# An antibody Fv against a GIY-YIG domain

The surface covered by this antibody lay on a GIY-YIG domain-containing protein from Hyphomicrobiales, where a stretch of β-strands met neighbouring helices. Every structure and binding effect described here was inferred by computation rather than observed.

Target sequence: MSRNAQRALRDSYKQTPRKAGIYAIRCPGLNAAWIGTSKDLEKAQNRHWFTLKMGTHHLPALQTAWKNEGETAFEYEILETLDDDLSPLARENALKEKLAAWQVKLNAQIL

Starting Fv: VH: EVQLVESGGGLVQPGGSLRLSCAASGFTFSLSSSSWVRQAPGKGLEWVATIRLSNGRTYYLDSVKGRFTISRDSSKNTLYLQMNSLRAEDTAVYYCAPSFRLQFAYWGQGTLVTVSS VL: DIQMTQSPSSLSASVGDRVTITCKASQNINKYLAWYQQKPGKAPKTLIYLADKLSTGVPSRFSGSGSGTDFTLTISSLQPEDFATYFCLQNNNYPYTFGQGTKVEIK

Computed backbone of the complex, before any changes:
Amino acid sequence: MSRNAQRALRDSYKQTPRKAGIYAIRCPGLNAAWIGTSKDLEKAQNRHWFTLKMGTHHLPALQTAWKNEGETAFEYEILETLDDDLSPLARENALKEKLAAWQVKLNAQIL
Amino acid sequence: EVQLVESGGGLVQPGGSLRLSCAASGFTFSLSSSSWVRQAPGKGLEWVATIRLSNGRTYYLDSVKGRFTISRDSSKNTLYLQMNSLRAEDTAVYYCAPSFRLQFAYWGQGTLVTVSS
Amino acid sequence: DIQMTQSPSSLSASVGDRVTITCKASQNINKYLAWYQQKPGKAPKTLIYLADKLSTGVPSRFSGSGSGTDFTLTISSLQPEDFATYFCLQNNNYPYTFGQGTKVEIK
Repeated sequence: MSRNAQRALRDSYKQTPRKAGIYAIRCPGLNAAWIGTSKDLEKAQNRHWFTLKMGTHHLPALQTAWKNEGETAFEYEILETLDDDLSPLARENALKEKLAAWQVKLNAQIL
Repeated sequence: EVQLVESGGGLVQPGGSLRLSCAASGFTFSLSSSSWVRQAPGKGLEWVATIRLSNGRTYYLDSVKGRFTISRDSSKNTLYLQMNSLRAEDTAVYYCAPSFRLQFAYWGQGTLVTVSS
Repeated sequence: DIQMTQSPSSLSASVGDRVTITCKASQNINKYLAWYQQKPGKAPKTLIYLADKLSTGVPSRFSGSGSGTDFTLTISSLQPEDFATYFCLQNNNYPYTFGQGTKVEIK
């Protein structure tokens, strides 16, 4: 088996679905929402939840809400996913445009 | 194209068990909170259970708590509802309803559960 | 738990009529309300989300309005395919709750 074939086999075992898109962190009891973009929507929640649990999240309003209301008061939701076949520039532009549209729809703060 | 195929319904006696399945194509359950919604014959819609995106936390209608368990298997892209200790009032069509864009964006055709002696 | 109350429970209307259905929440749900259409023997179909946003492929004769506790679905000119049962849903808090439904029948 060639070195390139070994690399391709290893990479296929490690491939997981990744979806870029727009997501929301919601606290319905506070009628509050924070939205962001991610190139990997599944990983975005883990990073936010980790920093919120540690008390080190960069947004003070969100960190304070998390502390006061508790983890179970928060939902992570996917608002929109992007097609996989977009060029890098088209993807970047789509994320910006869709984030702005969702901000208005939800009256949300940006993450 | 999104397709949702529910299965596992049928006739069962009170106290019995069923497991409902909802297999998806064109849609990925691991990127969505997902719900079961039921409708008794001739009645309205009733939310039954939700499993939240990625962290797996679950929520239930009070009348089914302790009897029903919602779960999903990402490797099979399938949502489940395990129903135990079934009662006559659980008789309904059960719909699989993934949440997307803050709505139940997709609905299966439903699977009928009949609980009768 | 948030109770959703729809009015009316049923109505009779003619093709071309303006139809208005209301939904009232027992507490503030901001804009987290959706409207569904269901025809006999079929799964529900989403019409409106976030109180006033049309879902993809829904005709513009459907509109939604409201926030807080009082919400309205309007069909500006009823068509033959619109004879169905309509449900509101709040998705602000668990448990999610539906209104009891409004059946729109041909006069």

Numbering ran sequentially along each chain, without an antibody scheme. Each variant was built on and compared with the incumbent, the best design so far, and its edits were carried forward only if it took that place. The starting Fv could not be placed on the target with confidence.

## The CDR3 loops

The first variant, light-chain Y to N at position 94, was a predicted regression from the incumbent. It exchanged an aromatic ring in CDR-L3 for a small amide, but neither design had a reliable pose, so contacts could not explain the result.

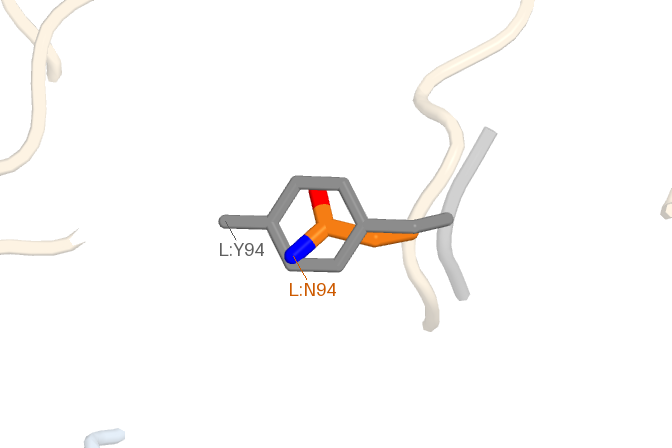
Light-chain Y to N at position 94, with the old binder laid onto the new pose, the old side chain gray and the new orange; target residues, blue in close-ups, were too distant to draw. These views use one predicted model apiece and draw its polar contacts as dashes; the text follows the consensus of the predictions, so the two can differ.

Heavy-chain L to F at position 102 was best thought of as a downgrade to predicted binding. The placement stayed uncertain with this larger CDR-H3 side chain, again leaving no contacts to interpret.

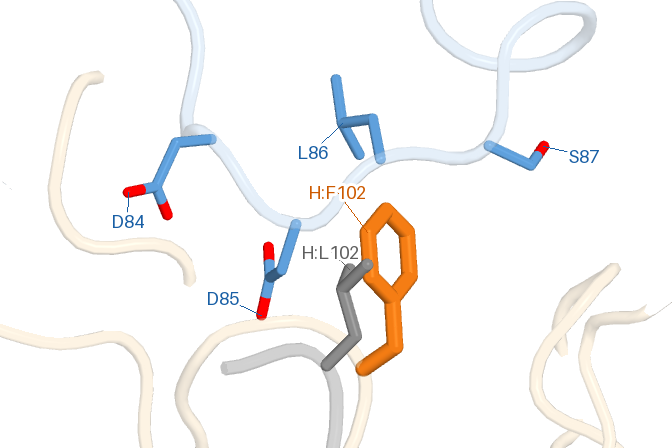
Heavy-chain L to F at position 102 near target D84, D85, L86 and S87, with the old binder laid onto the new pose.

In silico, heavy-chain R to S at position 101 raised affinity, and the variant became the incumbent. A credible pose emerged in which this CDR-H3 serine made a backbone-to-backbone hydrogen bond with target I78, bonded to the backbone of target L79 and rested against target W102. Main chains must approach closely to pair, which the long arginine had probably hindered.

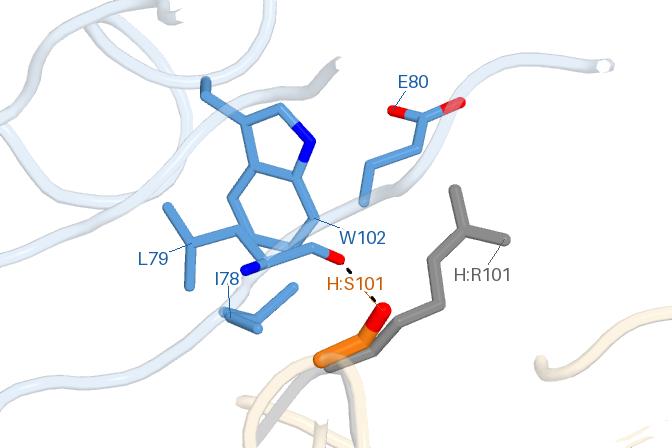
Heavy-chain R to S at position 101, with target I78, L79, E80 and W102.

Heavy-chain L to F at position 102, on this new background, was a large predicted regression. Leucine had lain against target E77 and L79, whereas phenylalanine left the pose unresolved. The rigid ring may have disturbed the backbone pairing next door.

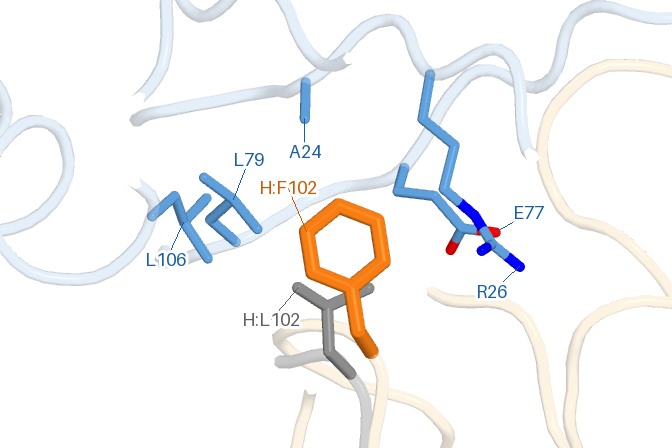
Heavy-chain L to F at position 102, with target R26, E77, L79 and L106.

## The CDR2 loops and their neighbours

Heavy-chain R to E at position 52 with L to G at position 53 amounted to a large downgrade to predicted binding. In CDR-H2, arginine had formed salt bridges with target E75 and E77 and bonded to the backbone of target Y76, while leucine had covered target Y76 and I78. No dependable pose survived. Charge repulsion and lost hydrophobic contact were both plausible causes.

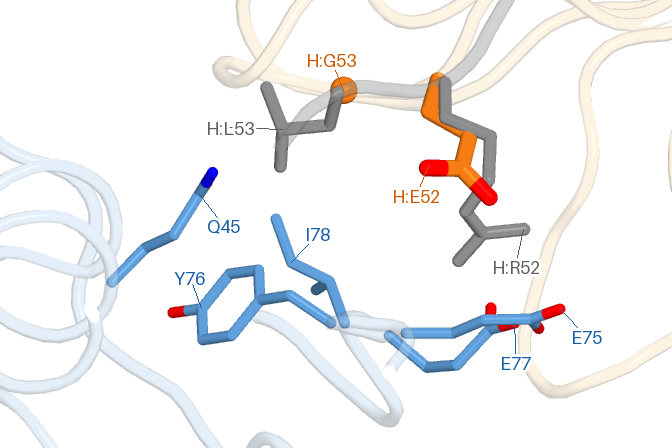
Heavy-chain R to E at position 52 and L to G at position 53, laid onto the earlier pose beside target Q45 and E75 to I78.

In silico, light-chain K to S at position 53 with N to Y at position 92 raised affinity, and both edits were kept. In CDR-L3, tyrosine settled against target P28, where asparagine had only grazed target R26 and P28. In CDR-L2, lysine had pressed against target K105; serine merely brushed it, and light-chain L50 gained contact there. Aromatic rings suit proline, and separating lysines eases repulsion, so either edit could have helped.

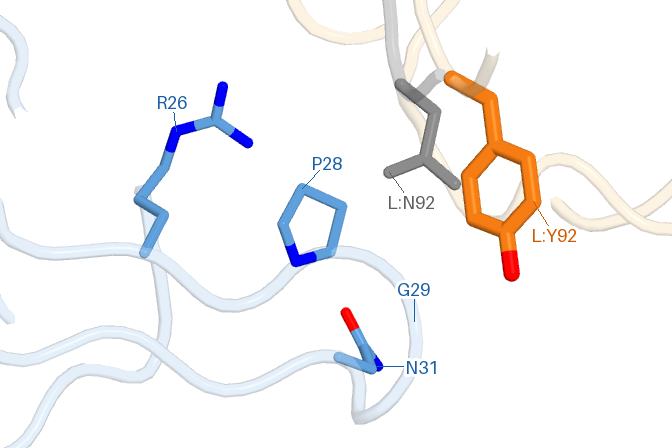
Light-chain N to Y at position 92, with target R26, P28, G29 and N31.

Heavy-chain L to F at position 31 with L to V at position 102 was a predicted regression from the incumbent. In CDR-H1, phenylalanine retained leucine's contacts with target K19, E42 and I78. Valine scarcely reached target E77 and L79, whereas leucine had engaged both, along with target R26 and L106. Light-chain L50 also lost target K105. The shorter valine was a plausible cause, but it was never tried alone.

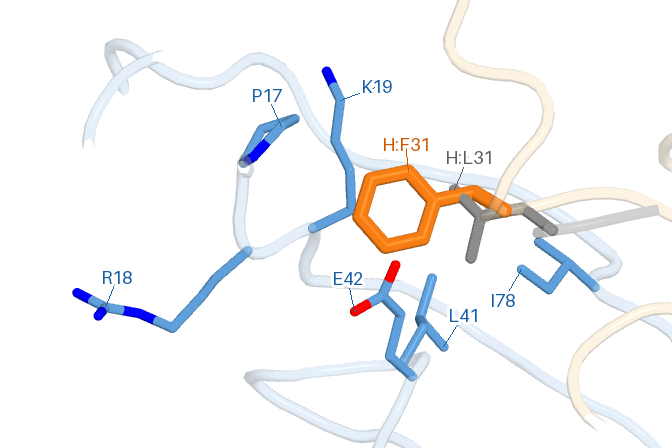
Heavy-chain L to F at position 31, with target K19, L41, E42 and I78.

Heavy-chain L to R at position 53 with light-chain Y to N at position 92 read as roughly neutral for predicted binding, so the incumbent stayed. Arginine kept contact with target Y76 and traded target I78 for hydrogen bonds to target Q45 and the E42 backbone. Asparagine gave up the close fit against target P28, and heavy-chain S30 lost its bond to target E42. Gains and losses may have cancelled.

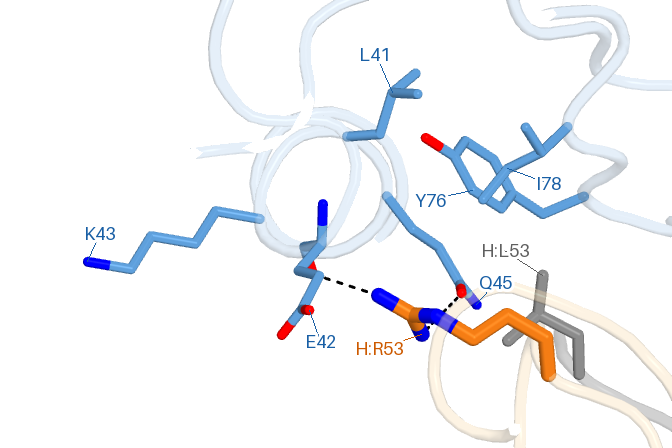
Heavy-chain L to R at position 53, with target E42, Q45, Y76 and I78.

## The target's strand and adjacent helix

In silico, heavy-chain L to F at position 102 left affinity about unchanged and was not kept. Both side chains lay against target R26, E77, L79 and L106. A backbone hydrogen bond appeared between light-chain Y92 and target R26, while another vanished between heavy-chain S54 and target Q45. This background apparently accommodated the ring without profiting from it.

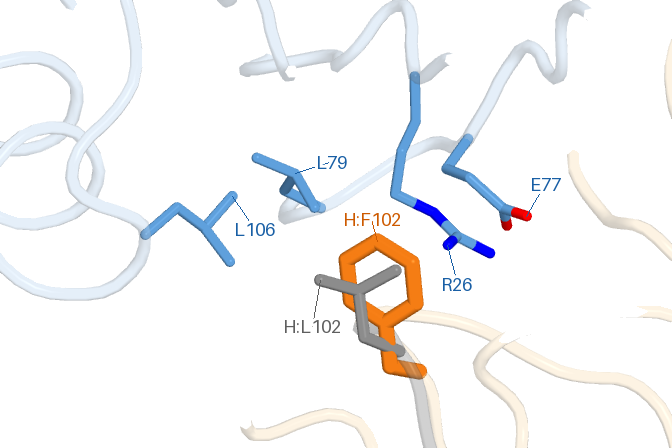
Heavy-chain L to F at position 102, among target R26, E77, L79 and L106.

Heavy-chain R to F at position 52 with F to Y at position 104 was a predicted regression. Phenylalanine still leaned on target E75 but could not reproduce arginine's salt bridge to it or the bond to the target T72 backbone. Heavy-chain S54 also lost its bond to target Q45. Neither residue at heavy-chain position 104 held a lasting target contact, making the lost charge the likelier explanation.

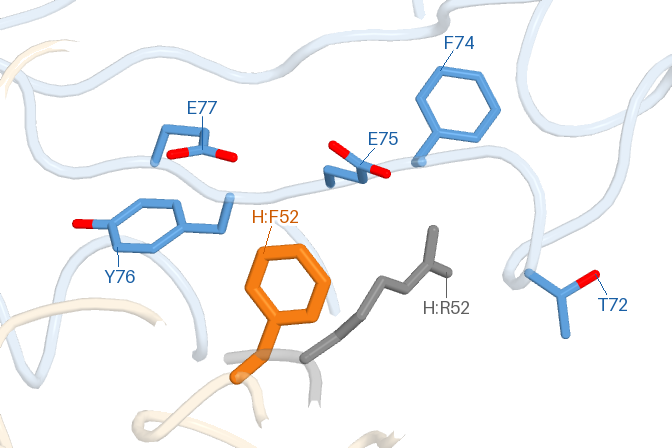
Heavy-chain R to F at position 52, with target T72, E75, Y76 and E77.

Light-chain L to K at position 50 was best thought of as a large downgrade to predicted binding. Leucine had nestled against target K105 and L106 on a helix, and with lysine the pose became uncertain. The edit probably spoiled a hydrophobic contact while bringing like charges together.

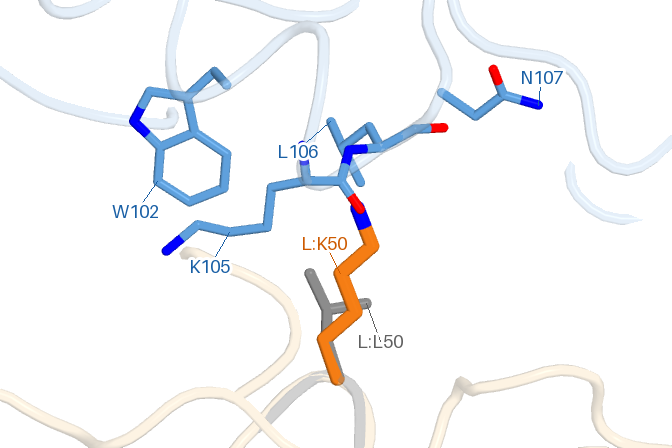
Light-chain L to K at position 50, laid onto the earlier pose beside target W102, K105 and L106.

## The CDR1 loops and the surrounding interface

In silico, heavy-chain L to D at position 31 with light-chain S to Q at position 53 lowered affinity sharply. Leucine had contacted target K19, E42 and I78, and serine had skimmed target K105; the variant could not be placed reliably. An aspartate near acidic target E42 and nonpolar I78 looked unfavourable, although the glutamine may have contributed.

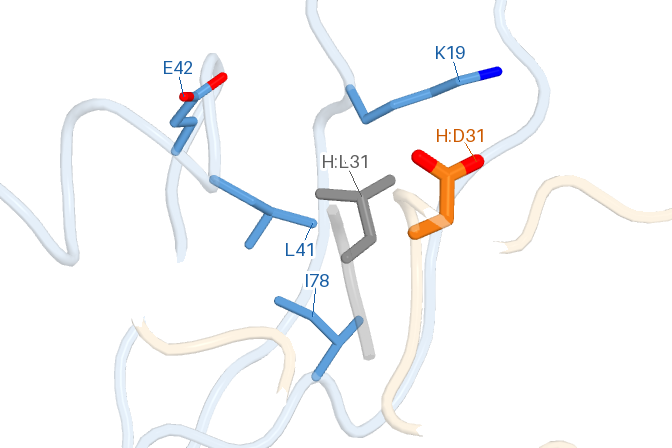
Heavy-chain L to D at position 31, with target K19, L41, E42 and I78.

Heavy-chain F to S at position 29 was a large predicted improvement and gave a new incumbent. Phenylalanine had made no persistent target contact, and serine only grazed target T81. Nearby, however, heavy-chain T28 gained a backbone hydrogen bond with target K19, and heavy-chain S30 gained one with target T81 while settling against target I78. Heavy-chain L31 released target K19 and E42, and heavy-chain L53 released target Y76. The effect seemed indirect: removing a bulky ring may have let CDR-H1 rearrange.

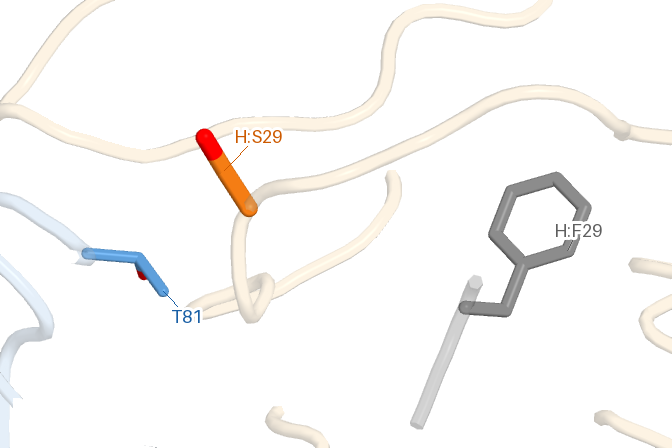
Heavy-chain F to S at position 29 near target T81, with the old binder laid onto the new pose.

Heavy-chain L to F at position 102 with light-chain K to I at position 31 counted as an upgrade to predicted binding, and both were carried forward. Phenylalanine kept target E77 and L79, adding contact with target R26 and a backbone hydrogen bond with E77. Heavy-chain S101 gained a similar bond and contact with target L79, but left target W102.

Isoleucine lay against target K105, whose backbone the old lysine had bonded, and light-chain L50 gained a backbone hydrogen bond with that residue. A closer fit along the strand or less positive charge beside the helix could have helped, but the pairing did not separate them.

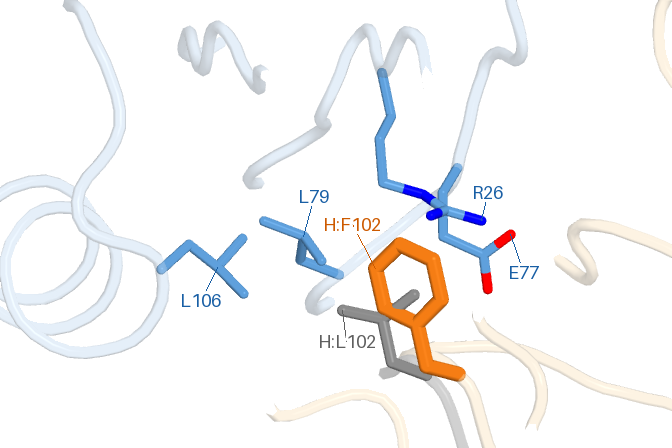
Heavy-chain L to F at position 102, beside target R26, E77, L79 and L106.

In silico, heavy-chain F to Y at position 100 with light-chain L to D at position 50 lowered affinity greatly. Phenylalanine had only skimmed target E77, I78 and L79, whereas leucine had fitted against target W102, K105 and L106. The variant had no trustworthy pose. Together with the earlier lysine variant, this suggested that light-chain position 50 tolerated neither charge, though the tyrosine could not be excluded as a cause.

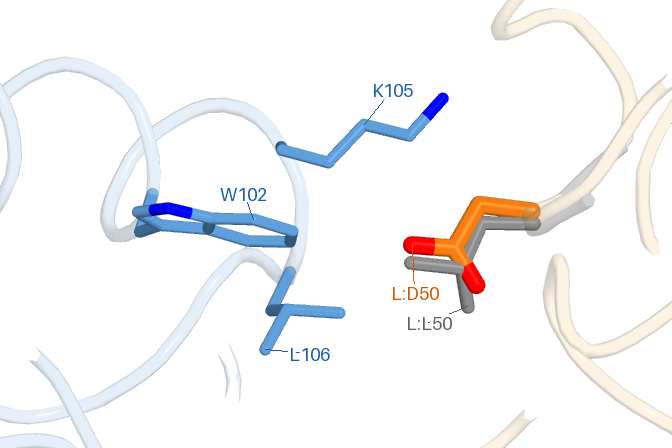
Light-chain L to D at position 50, laid onto the earlier pose beside target W102, K105 and L106.

Light-chain Y to T at position 96 brought essentially no predicted change, and the incumbent stayed. The CDR-L3 tyrosine had just reached target E75, and threonine made no sustained contact, so there was apparently little to lose.

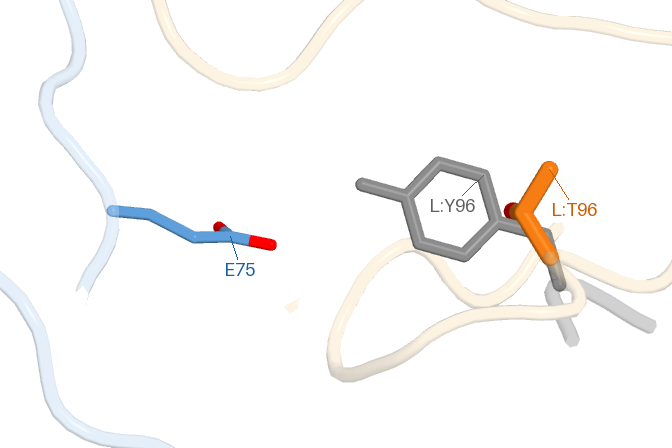
Light-chain Y to T at position 96, with target E75.

Heavy-chain S to D at position 30 with S to Y at position 32 amounted to a downgrade to predicted binding. Aspartate gave up target I78 and T81 and sat near the like charge of target E42. Tyrosine found no stable partner, where serine had bonded to target E77 and the I78 backbone.

The pose shifted: heavy-chain L31 regained target K19 and E42, and heavy-chain Y59 bonded to target E75. However, backbone bonds were lost from heavy-chain T28 to target K19 and from heavy-chain S101 and F102 to target E77. Charge, bulk or both had probably displaced the loop.

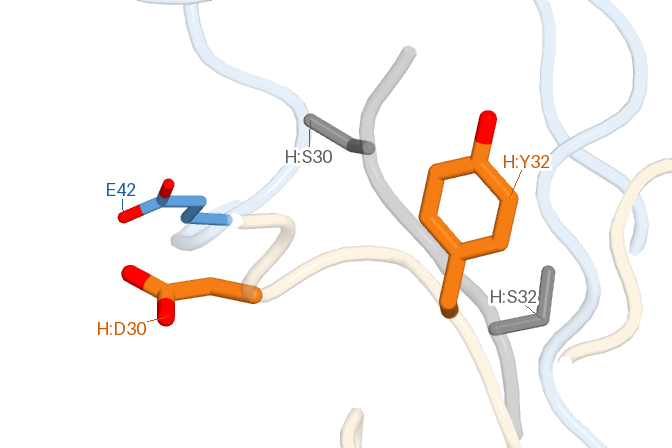
Heavy-chain S to D at position 30 and S to Y at position 32 near target E42, with the old binder laid onto the new pose.

## The whole interface

The best design carried heavy-chain S29, S101 and F102 with light-chain I31, S53 and Y92. Its interface was modelled with confidence, and its predicted binding was far better than that of the start.

Final Fv: VH: EVQLVESGGGLVQPGGSLRLSCAASGFTSSLSSSSWVRQAPGKGLEWVATIRLSNGRTYYLDSVKGRFTISRDSSKNTLYLQMNSLRAEDTAVYYCAPSFSFQFAYWGQGTLVTVSS VL: DIQMTQSPSSLSASVGDRVTITCKASQNINIYLAWYQQKPGKAPKTLIYLADSLSTGVPSRFSGSGSGTDFTLTISSLQPEDFATYFCLQNYNYPYTFGQGTKVEIK

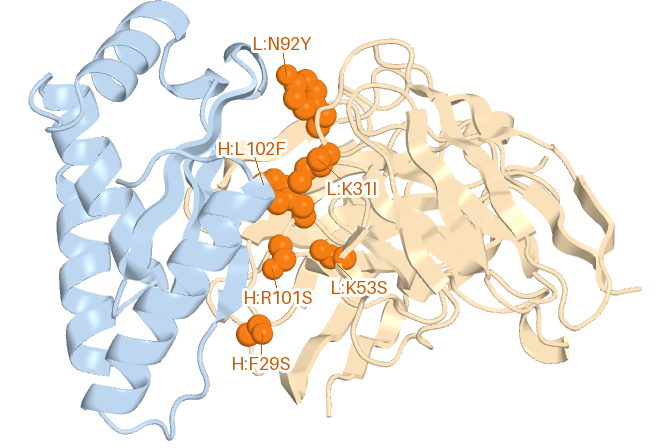
The final complex, with the target pale blue, the binder pale orange and side chains that differed from the start as orange spheres.

The predictions favoured a close approach to the target strand from E75 to T81. Small serines at heavy-chain positions 30, 32 and 101 hydrogen-bonded along it, and serine at position 29 seemed to help indirectly. Heavy-chain R52 supplied a positive charge for target E75 and E77. Heavy-chain position 102 suited a sizeable hydrophobic residue, although the value of phenylalanine depended on its surroundings.

On the light-chain side, the favoured design set nonpolar L50 against target W102, K105 and L106, uncharged I31 and S53 beside target K105, and aromatic Y92 against target P28. Light-chain D52, never edited, formed a salt bridge with target K105.

The predictions argued against charge at light-chain position 50, acids near the target's glutamates, and bulk at heavy-chain positions 32 and 101, though several of these warnings rested on paired edits.